# Sequential Edits to a Minibinder for a KTSC Domain-Containing Protein

The target is a KTSC domain-containing protein.

Target sequence: MKILEMAESSWIEFVERKDNDVILQTKSGYTYLIKRVPDDVWLEWNIAPSAGAYFVANIRNKYQINKVVG

Starting binder sequence, the first parent sequence: NFYDESDIIYYKKVVMPKGKTLTLILYRDKKGNGILVAESNFPLSKRIHKQIDLNFKKLDKKAKKKLGIKVVGIYYKTDKGKIYSKKKLNQ

Predicted starting complex, target first:
């Protein structure tokens, strides 16, 4: 069995759902808390062809984002 | 069932609150052709449906380029067991 992998983001390490929020970890080591992300946006983000492109187009300027020191 | 587990080429399951799931599958049929399936246990909005179609278009291209597999069918299985056949991907 051969498994295809979608291209990962060049700068996002992972996104993680926490209650109604999302934790975004960058590959450069920064952590952000994205507040009050709706479930349908979370689903759409997970199935987007590129997680980074989705963030720029649909997340960055639409939700409150707090930088977490670390 | 649409597929045997041994014929799965791509599998992604998204788990949502209240037991909602969406699963995207690419499998190879007996002729060696690719079949794309979206399975959900909840109603899909038009916006999510369009996003799945975009994902499937990219998977179609990658399957052809990396494995030489032609996708010949796209199916949606909803929470009510209904199956919708769509052939909207470019060949």
């Amino acid at each position: 069995m051969k498994i295809l992998e979608m291209a990962e983001s060049s700068w996002i390490e992972f996104v993680e759902r926490k209650d109604n929020d999302v934790i975004l970890q960058t590959k450069s080591g920064y952590t952000y808390l994205i507040k009050r992300v709706p479930d349908d946006v979370w689903l759409e983000w997970n199935i987007a062809p590129s997680a980074g492109a989705y963030f720029v187009a649909n997340i960055r300027n639409k939700y409150q984002i707090n930088k977490v020191v670390g | 069932n649409f597929y045997d587990e041994s014929d799965i080429i791509y599998y992604k399951k998204v788990v949502m609150p209240k037991g909602k799931t969406l699963t995207l599958i690419l499998y190879r049929d007996k002729k060696g052709n690719g079949i794309l399936v979206a399975e959900s246990n909840f109603p899909l909005s038009k916006r999510i449906h369009k996003q799945i179609d975009l994902n499937f278009k990219k998977l179609d291209k990658k399957a052809k380029k990396k494995l030489g597999i032609k996708v010949v069918g796209i199916y949606y299985k909803t929470d009510k067991g209904k199956i919708y056949s769509k052939k909207k991907l470019n060949q």

The structures and outcomes described here are all computed predictions; none has been measured in an experiment.

1. The first trial makes the edit L24T in strand 2 of the binder. It scores level with the parent sequence, which is kept. The edit replaces a purely hydrophobic side chain with a smaller one that carries a hydroxyl group. Neither version is placed on the target with confidence, so the contacts of Leu24 and Thr24 are unknown and the result has no structural explanation.

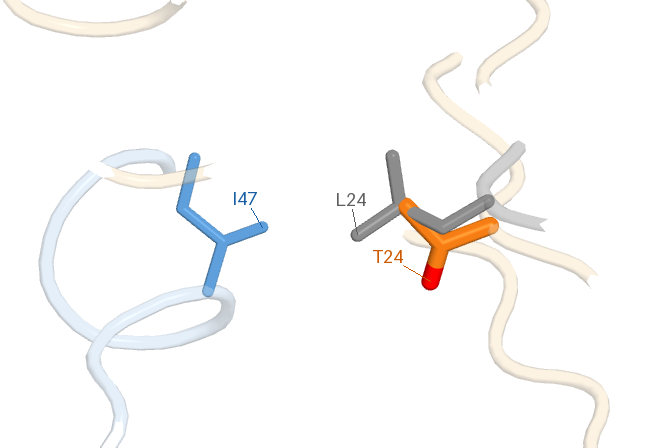
Close-up of the L24T edit, with the old side chain in gray, the new one in orange and the target's Ile47 in blue. Each close-up shows one of several predicted models, with close polar atoms joined by dashes; the text goes by what most predictions agree on, which may be fewer bonds.

2. The second trial makes the edit L67Y in helix 1 of the binder. Predicted affinity is essentially unchanged, and the parent sequence stays as it was. Tyrosine is larger than leucine and adds an aromatic ring and a hydroxyl group. The model gives no dependable placement of the binder before or after the edit, so it cannot be said whether the ring finds a partner on the target.

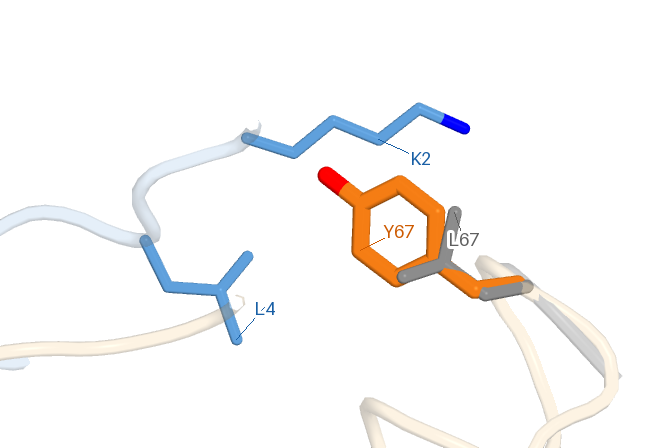
Close-up of the L67Y edit, with the old binder laid onto the new pose and the target's Lys2 and Leu4 drawn.

3. The third trial combines two edits, I9V in strand 1 and L26H in strand 2. The pair is predicted to be tolerated, with no real gain or loss, and it is not carried forward. I9V is conservative, trimming a branched hydrophobic side chain slightly. L26H is more drastic, since it exchanges a hydrophobic residue for a polar aromatic one. With no reliable interface on either side of the comparison, the separate effects cannot be read, and two opposing effects could also cancel.

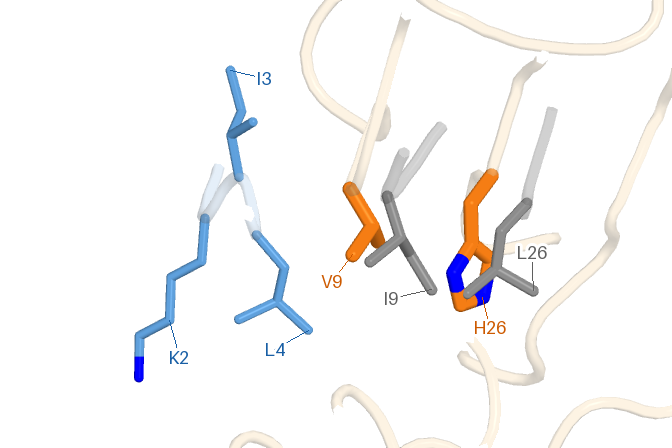
Close-up of the I9V and L26H edits, with the target's Lys2, Ile3 and Leu4 drawn.

4. The fourth trial pairs Y10F in strand 1 with L22W in strand 2. Together they score about the same as the parent sequence, which remains in place. Y10F removes only a hydroxyl group and keeps the aromatic ring, while L22W adds considerable bulk and keeps the position largely hydrophobic. The contacts of both residues are unresolved in both designs, so the level result does not show that either residue is unimportant.

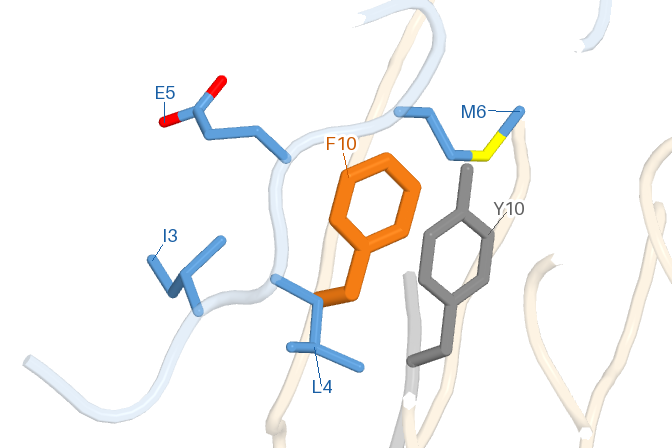
Close-up of the Y10F edit, with the target's Ile3, Leu4, Glu5 and Met6 drawn.

5. The fifth trial returns to strand 2 with the single edit L22I. It is expected neither to enhance nor to reduce affinity noticeably, and the parent sequence is retained. Leucine and isoleucine have the same atoms in a different branching pattern, so hydrophobic character is fully preserved. That similarity may be why the score hardly moves, although no trustworthy pose is available to test the idea.

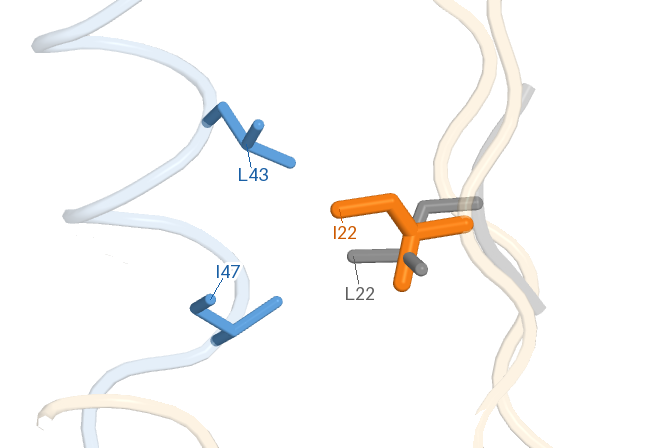
Close-up of the L22I edit, with the target's Leu43 and Ile47 drawn.

6. The sixth trial makes the edit I8F in the loop before strand 1. Predicted affinity is neither clearly higher nor clearly lower, so the edit is not kept. Phenylalanine is bulkier than isoleucine and aromatic, but both are hydrophobic. Where residue 8 lies relative to the target is uncertain in both versions, and the extra size cannot be linked to any gained or lost contact.

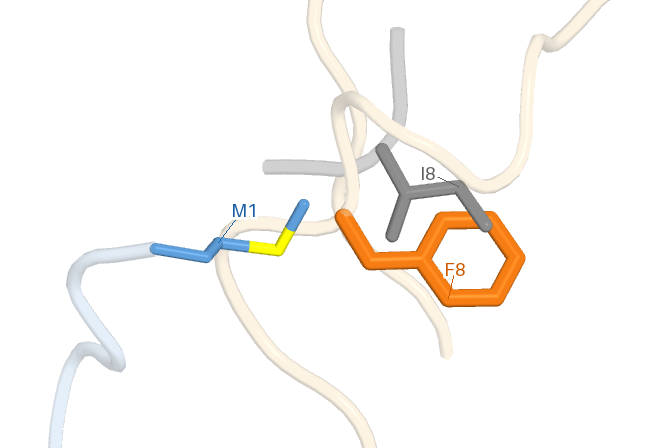
Close-up of the I8F edit, with the target's Met1 drawn.

7. The seventh trial joins S6V, in the loop near the start of the chain, with L54F in helix 1. The double edit is predicted to be tolerated, matching the parent sequence without replacing it. S6V turns a small polar side chain into a hydrophobic one; L54F enlarges a side chain that is already hydrophobic. No interface is defined well enough to assign contacts, and because the edits are made together, neither can be called neutral on its own.

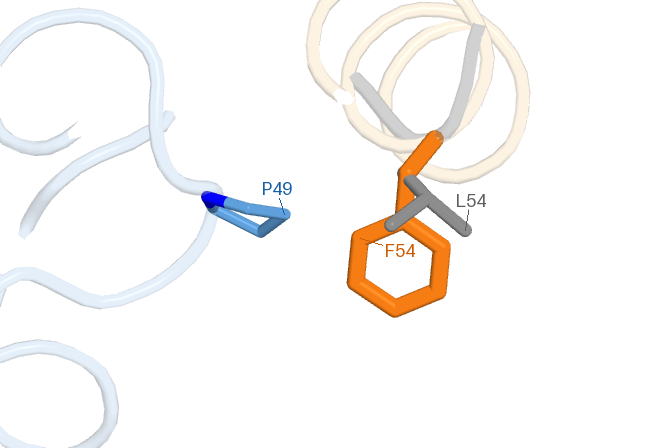
Close-up of the L54F edit, with the target's Pro49 drawn.

8. The eighth trial makes the edit I9E in strand 1. It scores below the parent sequence and is predicted to impair binding, so Ile9 is retained. The edit puts a negatively charged side chain where a hydrophobic one stood. A likely reason is that this position does not suit a charge, whether because of the target or because of the binder's own packing. The model offers no firm pose for either version, so the contacts cannot separate these two possibilities.

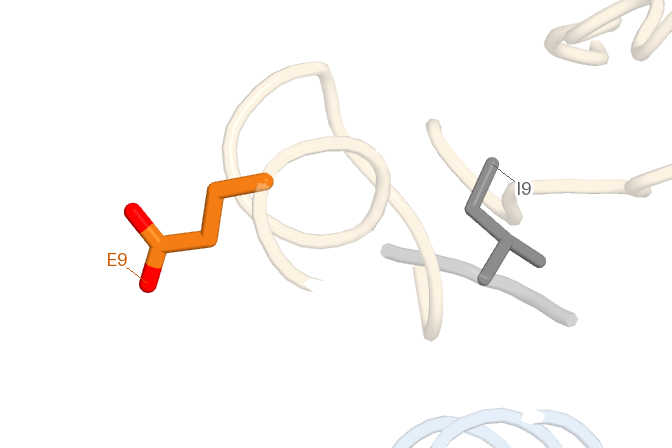
Close-up of the I9E edit, with the old binder laid onto the new pose and no target residue close enough to be drawn.

9. The ninth trial changes two neighboring loop residues, E5S and S6R. The pair leaves the predicted affinity about where it was, and neither edit is adopted. One removes a negative charge and the other adds a positive one, so the loop becomes distinctly more positive. That shift brings no visible benefit or penalty. The loop's position against the target is undetermined throughout, and no charge pairing can be claimed.

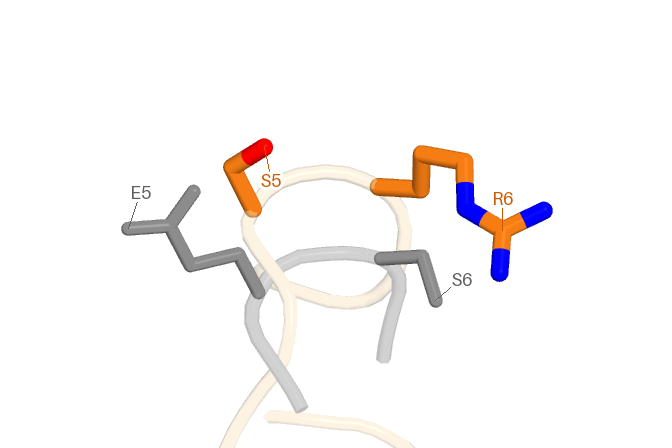
Close-up of the E5S and S6R edits, with no target residue close enough to be drawn.

10. The tenth trial makes the edit L26S in strand 2. It scores on a par with the parent sequence, which continues unchanged. Serine is much smaller than leucine and is polar, so any hydrophobic contact made by Leu26 should shrink. The flat score may mean that Leu26 contributes little, but it may equally reflect a binder that is not confidently docked in the first place.

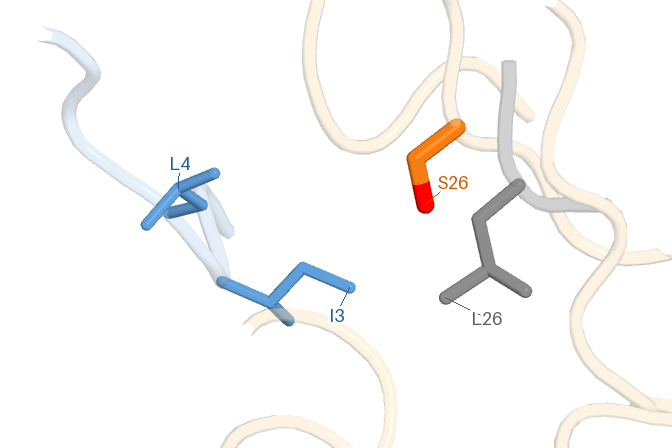
Close-up of the L26S edit, with the target's Ile3 and Leu4 drawn.

11. The eleventh trial combines E5L in the loop near the start of the chain with I9V in strand 1. This pair too is predicted to be tolerated, and the parent sequence is not replaced. E5L swaps a charge for a hydrophobic side chain, while I9V keeps its position hydrophobic and slightly smaller. The valine again comes with a partner, so its own effect remains unisolated, and no settled contacts are available to help.

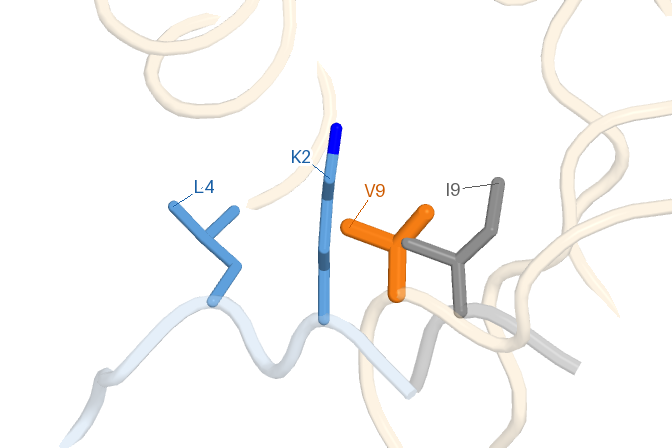
Close-up of the I9V edit, with the target's Lys2 and Leu4 drawn.

12. The twelfth trial makes the single edit I9Y in strand 1. Its score is close to that of the parent sequence, and Ile9 stays. Tyrosine is larger than isoleucine and has a polar hydroxyl group, but it is uncharged and much of its surface is hydrophobic. Set beside the weaker score of I9E, this suggests that charge matters more here than size. The inference rests on scores alone, since residue 9 has no assured contacts in these models.

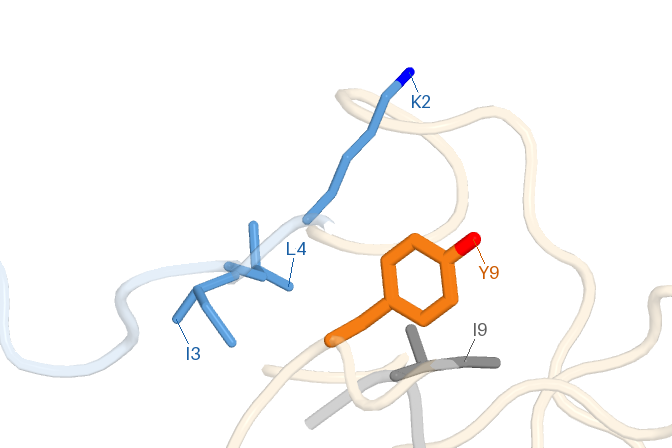
Close-up of the I9Y edit, with the target's Lys2, Ile3 and Leu4 drawn.

13. The thirteenth trial makes the edit Y10L in strand 1. No meaningful change in affinity is predicted, and the parent sequence keeps Tyr10. The edit removes both the aromatic ring and the hydroxyl group but leaves a hydrophobic side chain. On this evidence the ring is not shown to be essential, yet what Tyr10 touches is still unknown, so a role for it cannot be excluded.

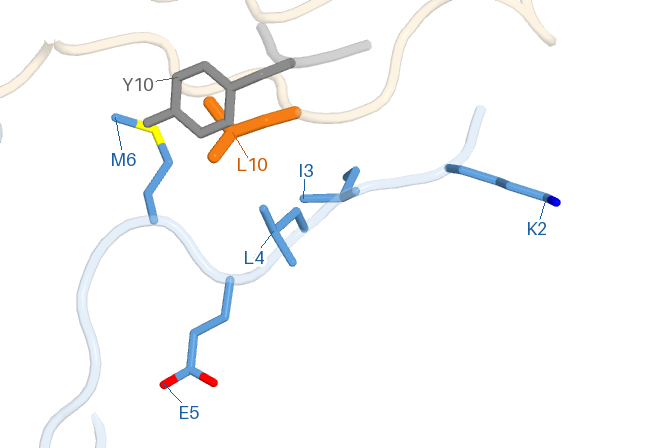
Close-up of the Y10L edit, with the target's Lys2, Ile3, Leu4, Glu5 and Met6 drawn.

14. The fourteenth trial makes the edit K62W in helix 1 of the binder. It scores neither above nor below the parent sequence by any useful margin, and it is not carried forward. A long, positively charged side chain gives way to a large aromatic one. The interface is not modelled confidently with either residue, so nothing shows whether the lost charge and the added hydrophobic surface offset each other.

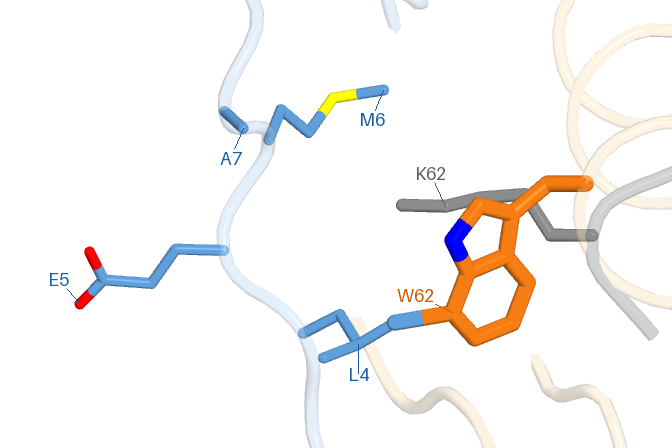
Close-up of the K62W edit, with the target's Leu4, Glu5, Met6 and Ala7 drawn.

15. The fifteenth trial combines I8E in the loop before strand 1 with Q51A in helix 1. The pair is predicted to improve binding, and both edits enter the parent sequence. Before them, neither residue has a dependable contact. Afterwards, Ala51 lies against the target's Glu44 and Ile47, whereas Glu8 makes only marginal contact with the target's Met1. A small, nonpolar alanine may allow a closer fit than the longer, polar glutamine. No trial separates the two edits, however, so the gain belongs to the pair.

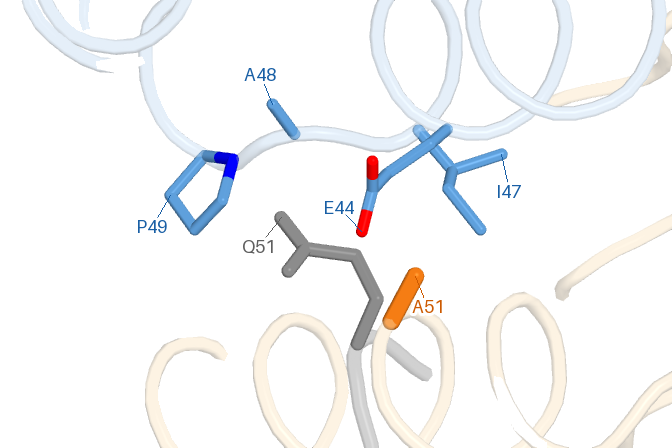
Close-up of the Q51A edit, with the target's Glu44, Ile47, Ala48 and Pro49 drawn.

16. The sixteenth trial makes the edit R47E in helix 1. It scores far below the parent sequence and is predicted to be strongly damaging, so Arg47 is kept. In the parent sequence, Arg47 packs against the target's Glu44 and forms a salt bridge with it, despite lying near the like-charged Lys62 of the target. With Glu47, the confident placement is lost altogether. The probable reason is charge: the edit removes the positive partner of Glu44 and puts a second negative group in its place.

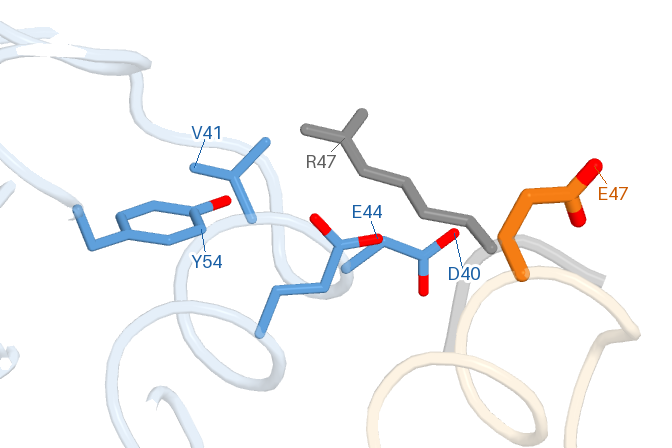
Close-up of the R47E edit, with the target's Asp40, Val41, Glu44 and Tyr54 drawn.

17. The seventeenth trial makes the edit K62M in helix 1. Predicted affinity is much higher, and Met62 joins the parent sequence. The binder's Lys62 packs against the target's Leu4 and Met6, and its side chain hydrogen-bonds to the backbone of the target's Glu5. Met62 gives up that hydrogen bond but keeps both packing contacts, and the binder's Ile9 now also packs against the target's Ile3. An uncharged, flexible hydrophobic side chain probably suits Leu4 and Met6 better than a charged one. The level result for K62W does not contradict this, since it was obtained in a background without a reliable pose, but it does warn that hydrophobicity alone may not be enough.

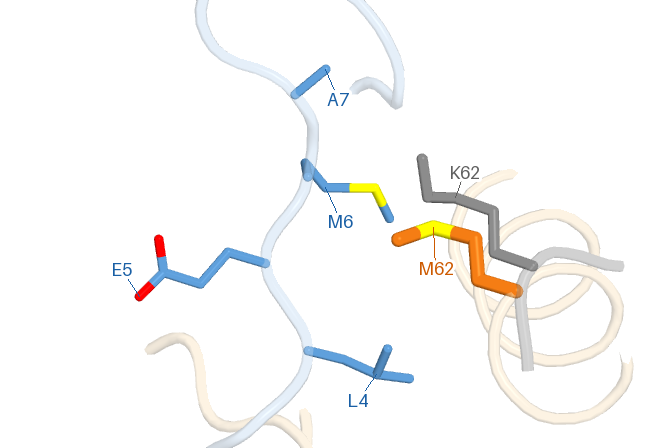
Close-up of the K62M edit, with the target's Leu4, Glu5, Met6 and Ala7 drawn.

18. The eighteenth trial makes the edit L54I in helix 1. It scores above the parent sequence and is expected to enhance affinity, so Ile54 is carried forward. Both leucine and isoleucine pack against the target's Pro49, and the direct contact therefore does not explain the gain. Other contacts shift near the start of the target chain. Asp7 of the binder now meets the target's Met1, and Leu67 moves from the target's Ile3 to its Lys2. Ile9 loses its packing and its backbone-to-backbone hydrogen bond with Ile3. These changes run in both directions, and the cause of the improvement remains open.

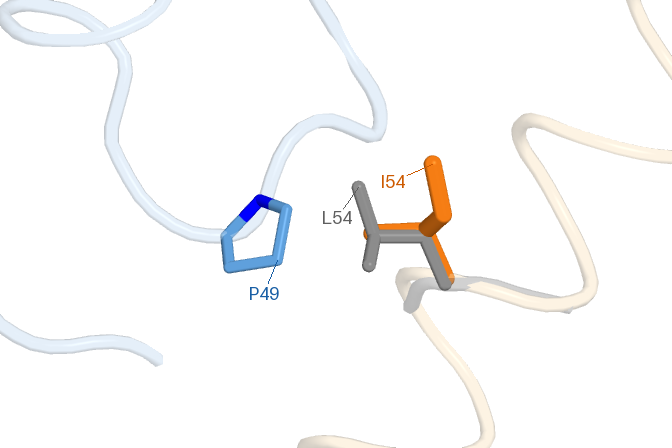
Close-up of the L54I edit, with the target's Pro49 drawn.

19. The nineteenth trial combines G19D and K20R, neighbors in strand 2. The pair scores below the parent sequence and is predicted to impair binding, so neither edit is kept. Gly19 and Lys20 have no lasting contact with the target beforehand. Afterwards Asp19 still has none, while Arg20 forms a salt bridge with the target's Asp39. Ile9 regains its packing and backbone hydrogen bond with the target's Ile3, and Tyr11 packs against Lys2. In exchange, the contacts of Asp7 with Met1, Pro17 with Asp39 and Leu67 with Lys2 disappear. The contact changes do not account clearly for the lower score, and the two edits cannot be judged separately. The new salt bridge is evidently not enough to produce a predicted gain.

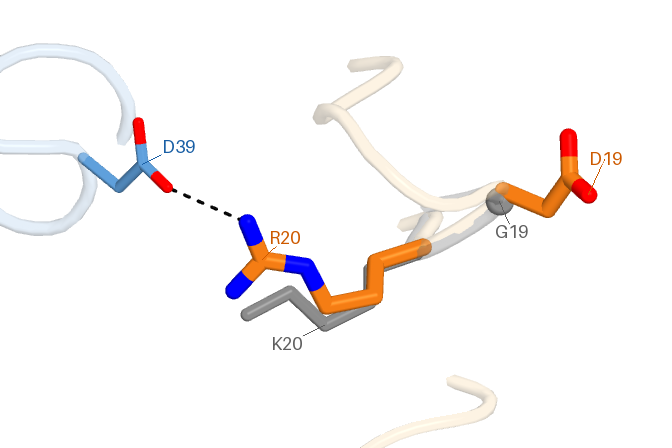
Close-up of the G19D and K20R edits, with the target's Asp39 drawn.

The best design overall is the parent sequence that stands after trial 18, carrying I8E, Q51A, K62M and L54I. It scores far above the starting sequence, and its interface is modelled with confidence.

Final binder sequence: NFYDESDEIYYKKVVMPKGKTLTLILYRDKKGNGILVAESNFPLSKRIHKAIDINFKKLDKMAKKKLGIKVVGIYYKTDKGKIYSKKKLNQ

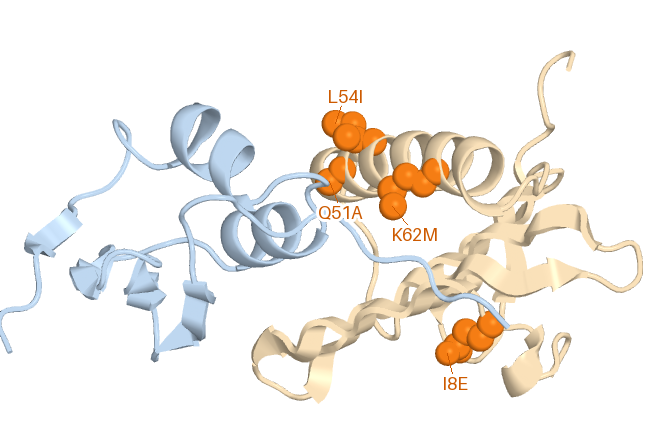
The whole final complex, with the target in pale blue, the binder in pale orange and the side chains that differ from the start shown as orange spheres.

What this target wants from a binder, according to the predictions, is a largely hydrophobic surface with a positive charge at one well-defined place. Near the start of the target chain, Leu4 and Met6 receive Met62 of the binder's helix 1, helped by Leu59, Lys58, Lys66 and Leu67. Ile9 and Tyr10 of strand 1 also pack against Leu4, and Ile9 adds a backbone-to-backbone hydrogen bond with it. The predictions favor a flexible hydrophobic residue at position 62, where methionine outscores lysine once the binder is confidently placed. At position 9 they favor an uncharged residue: tyrosine alone is tolerated, valine is tolerated in two pairs, and glutamate is unfavorable.

The second region is the target's helical stretch from Asp39 to Ile47. Val14, Met16, Leu22, Leu24 and Ile48 supply hydrophobic contacts there, and Ala51 offers a small side chain beside Glu44 and Ile47. Alanine at position 51 is a reasonable choice, but its benefit is known only together with I8E. Arg47 is the clearest polar requirement. It forms salt bridges with Asp40 and Glu44 in the final model, and an acidic residue in its place is predicted to be severely damaging. Next to this region, Pro49 accepts a hydrophobic side chain from position 54, where isoleucine is preferred to leucine for reasons the contacts do not reveal.

The predictions therefore advise against acidic residues at positions 9 and 47, and against the combined change of Gly19 and Lys20 to aspartate and arginine. They also caution against trusting a new salt bridge by itself, since the one gained with Asp39 accompanies a lower score. Finally, the level results at positions 10, 22, 24, 26 and 67 come from a starting design without a confident pose. They are weak evidence that those positions are free to vary, and most of these residues do touch the target in the final model. Testing them again in that background would be more informative.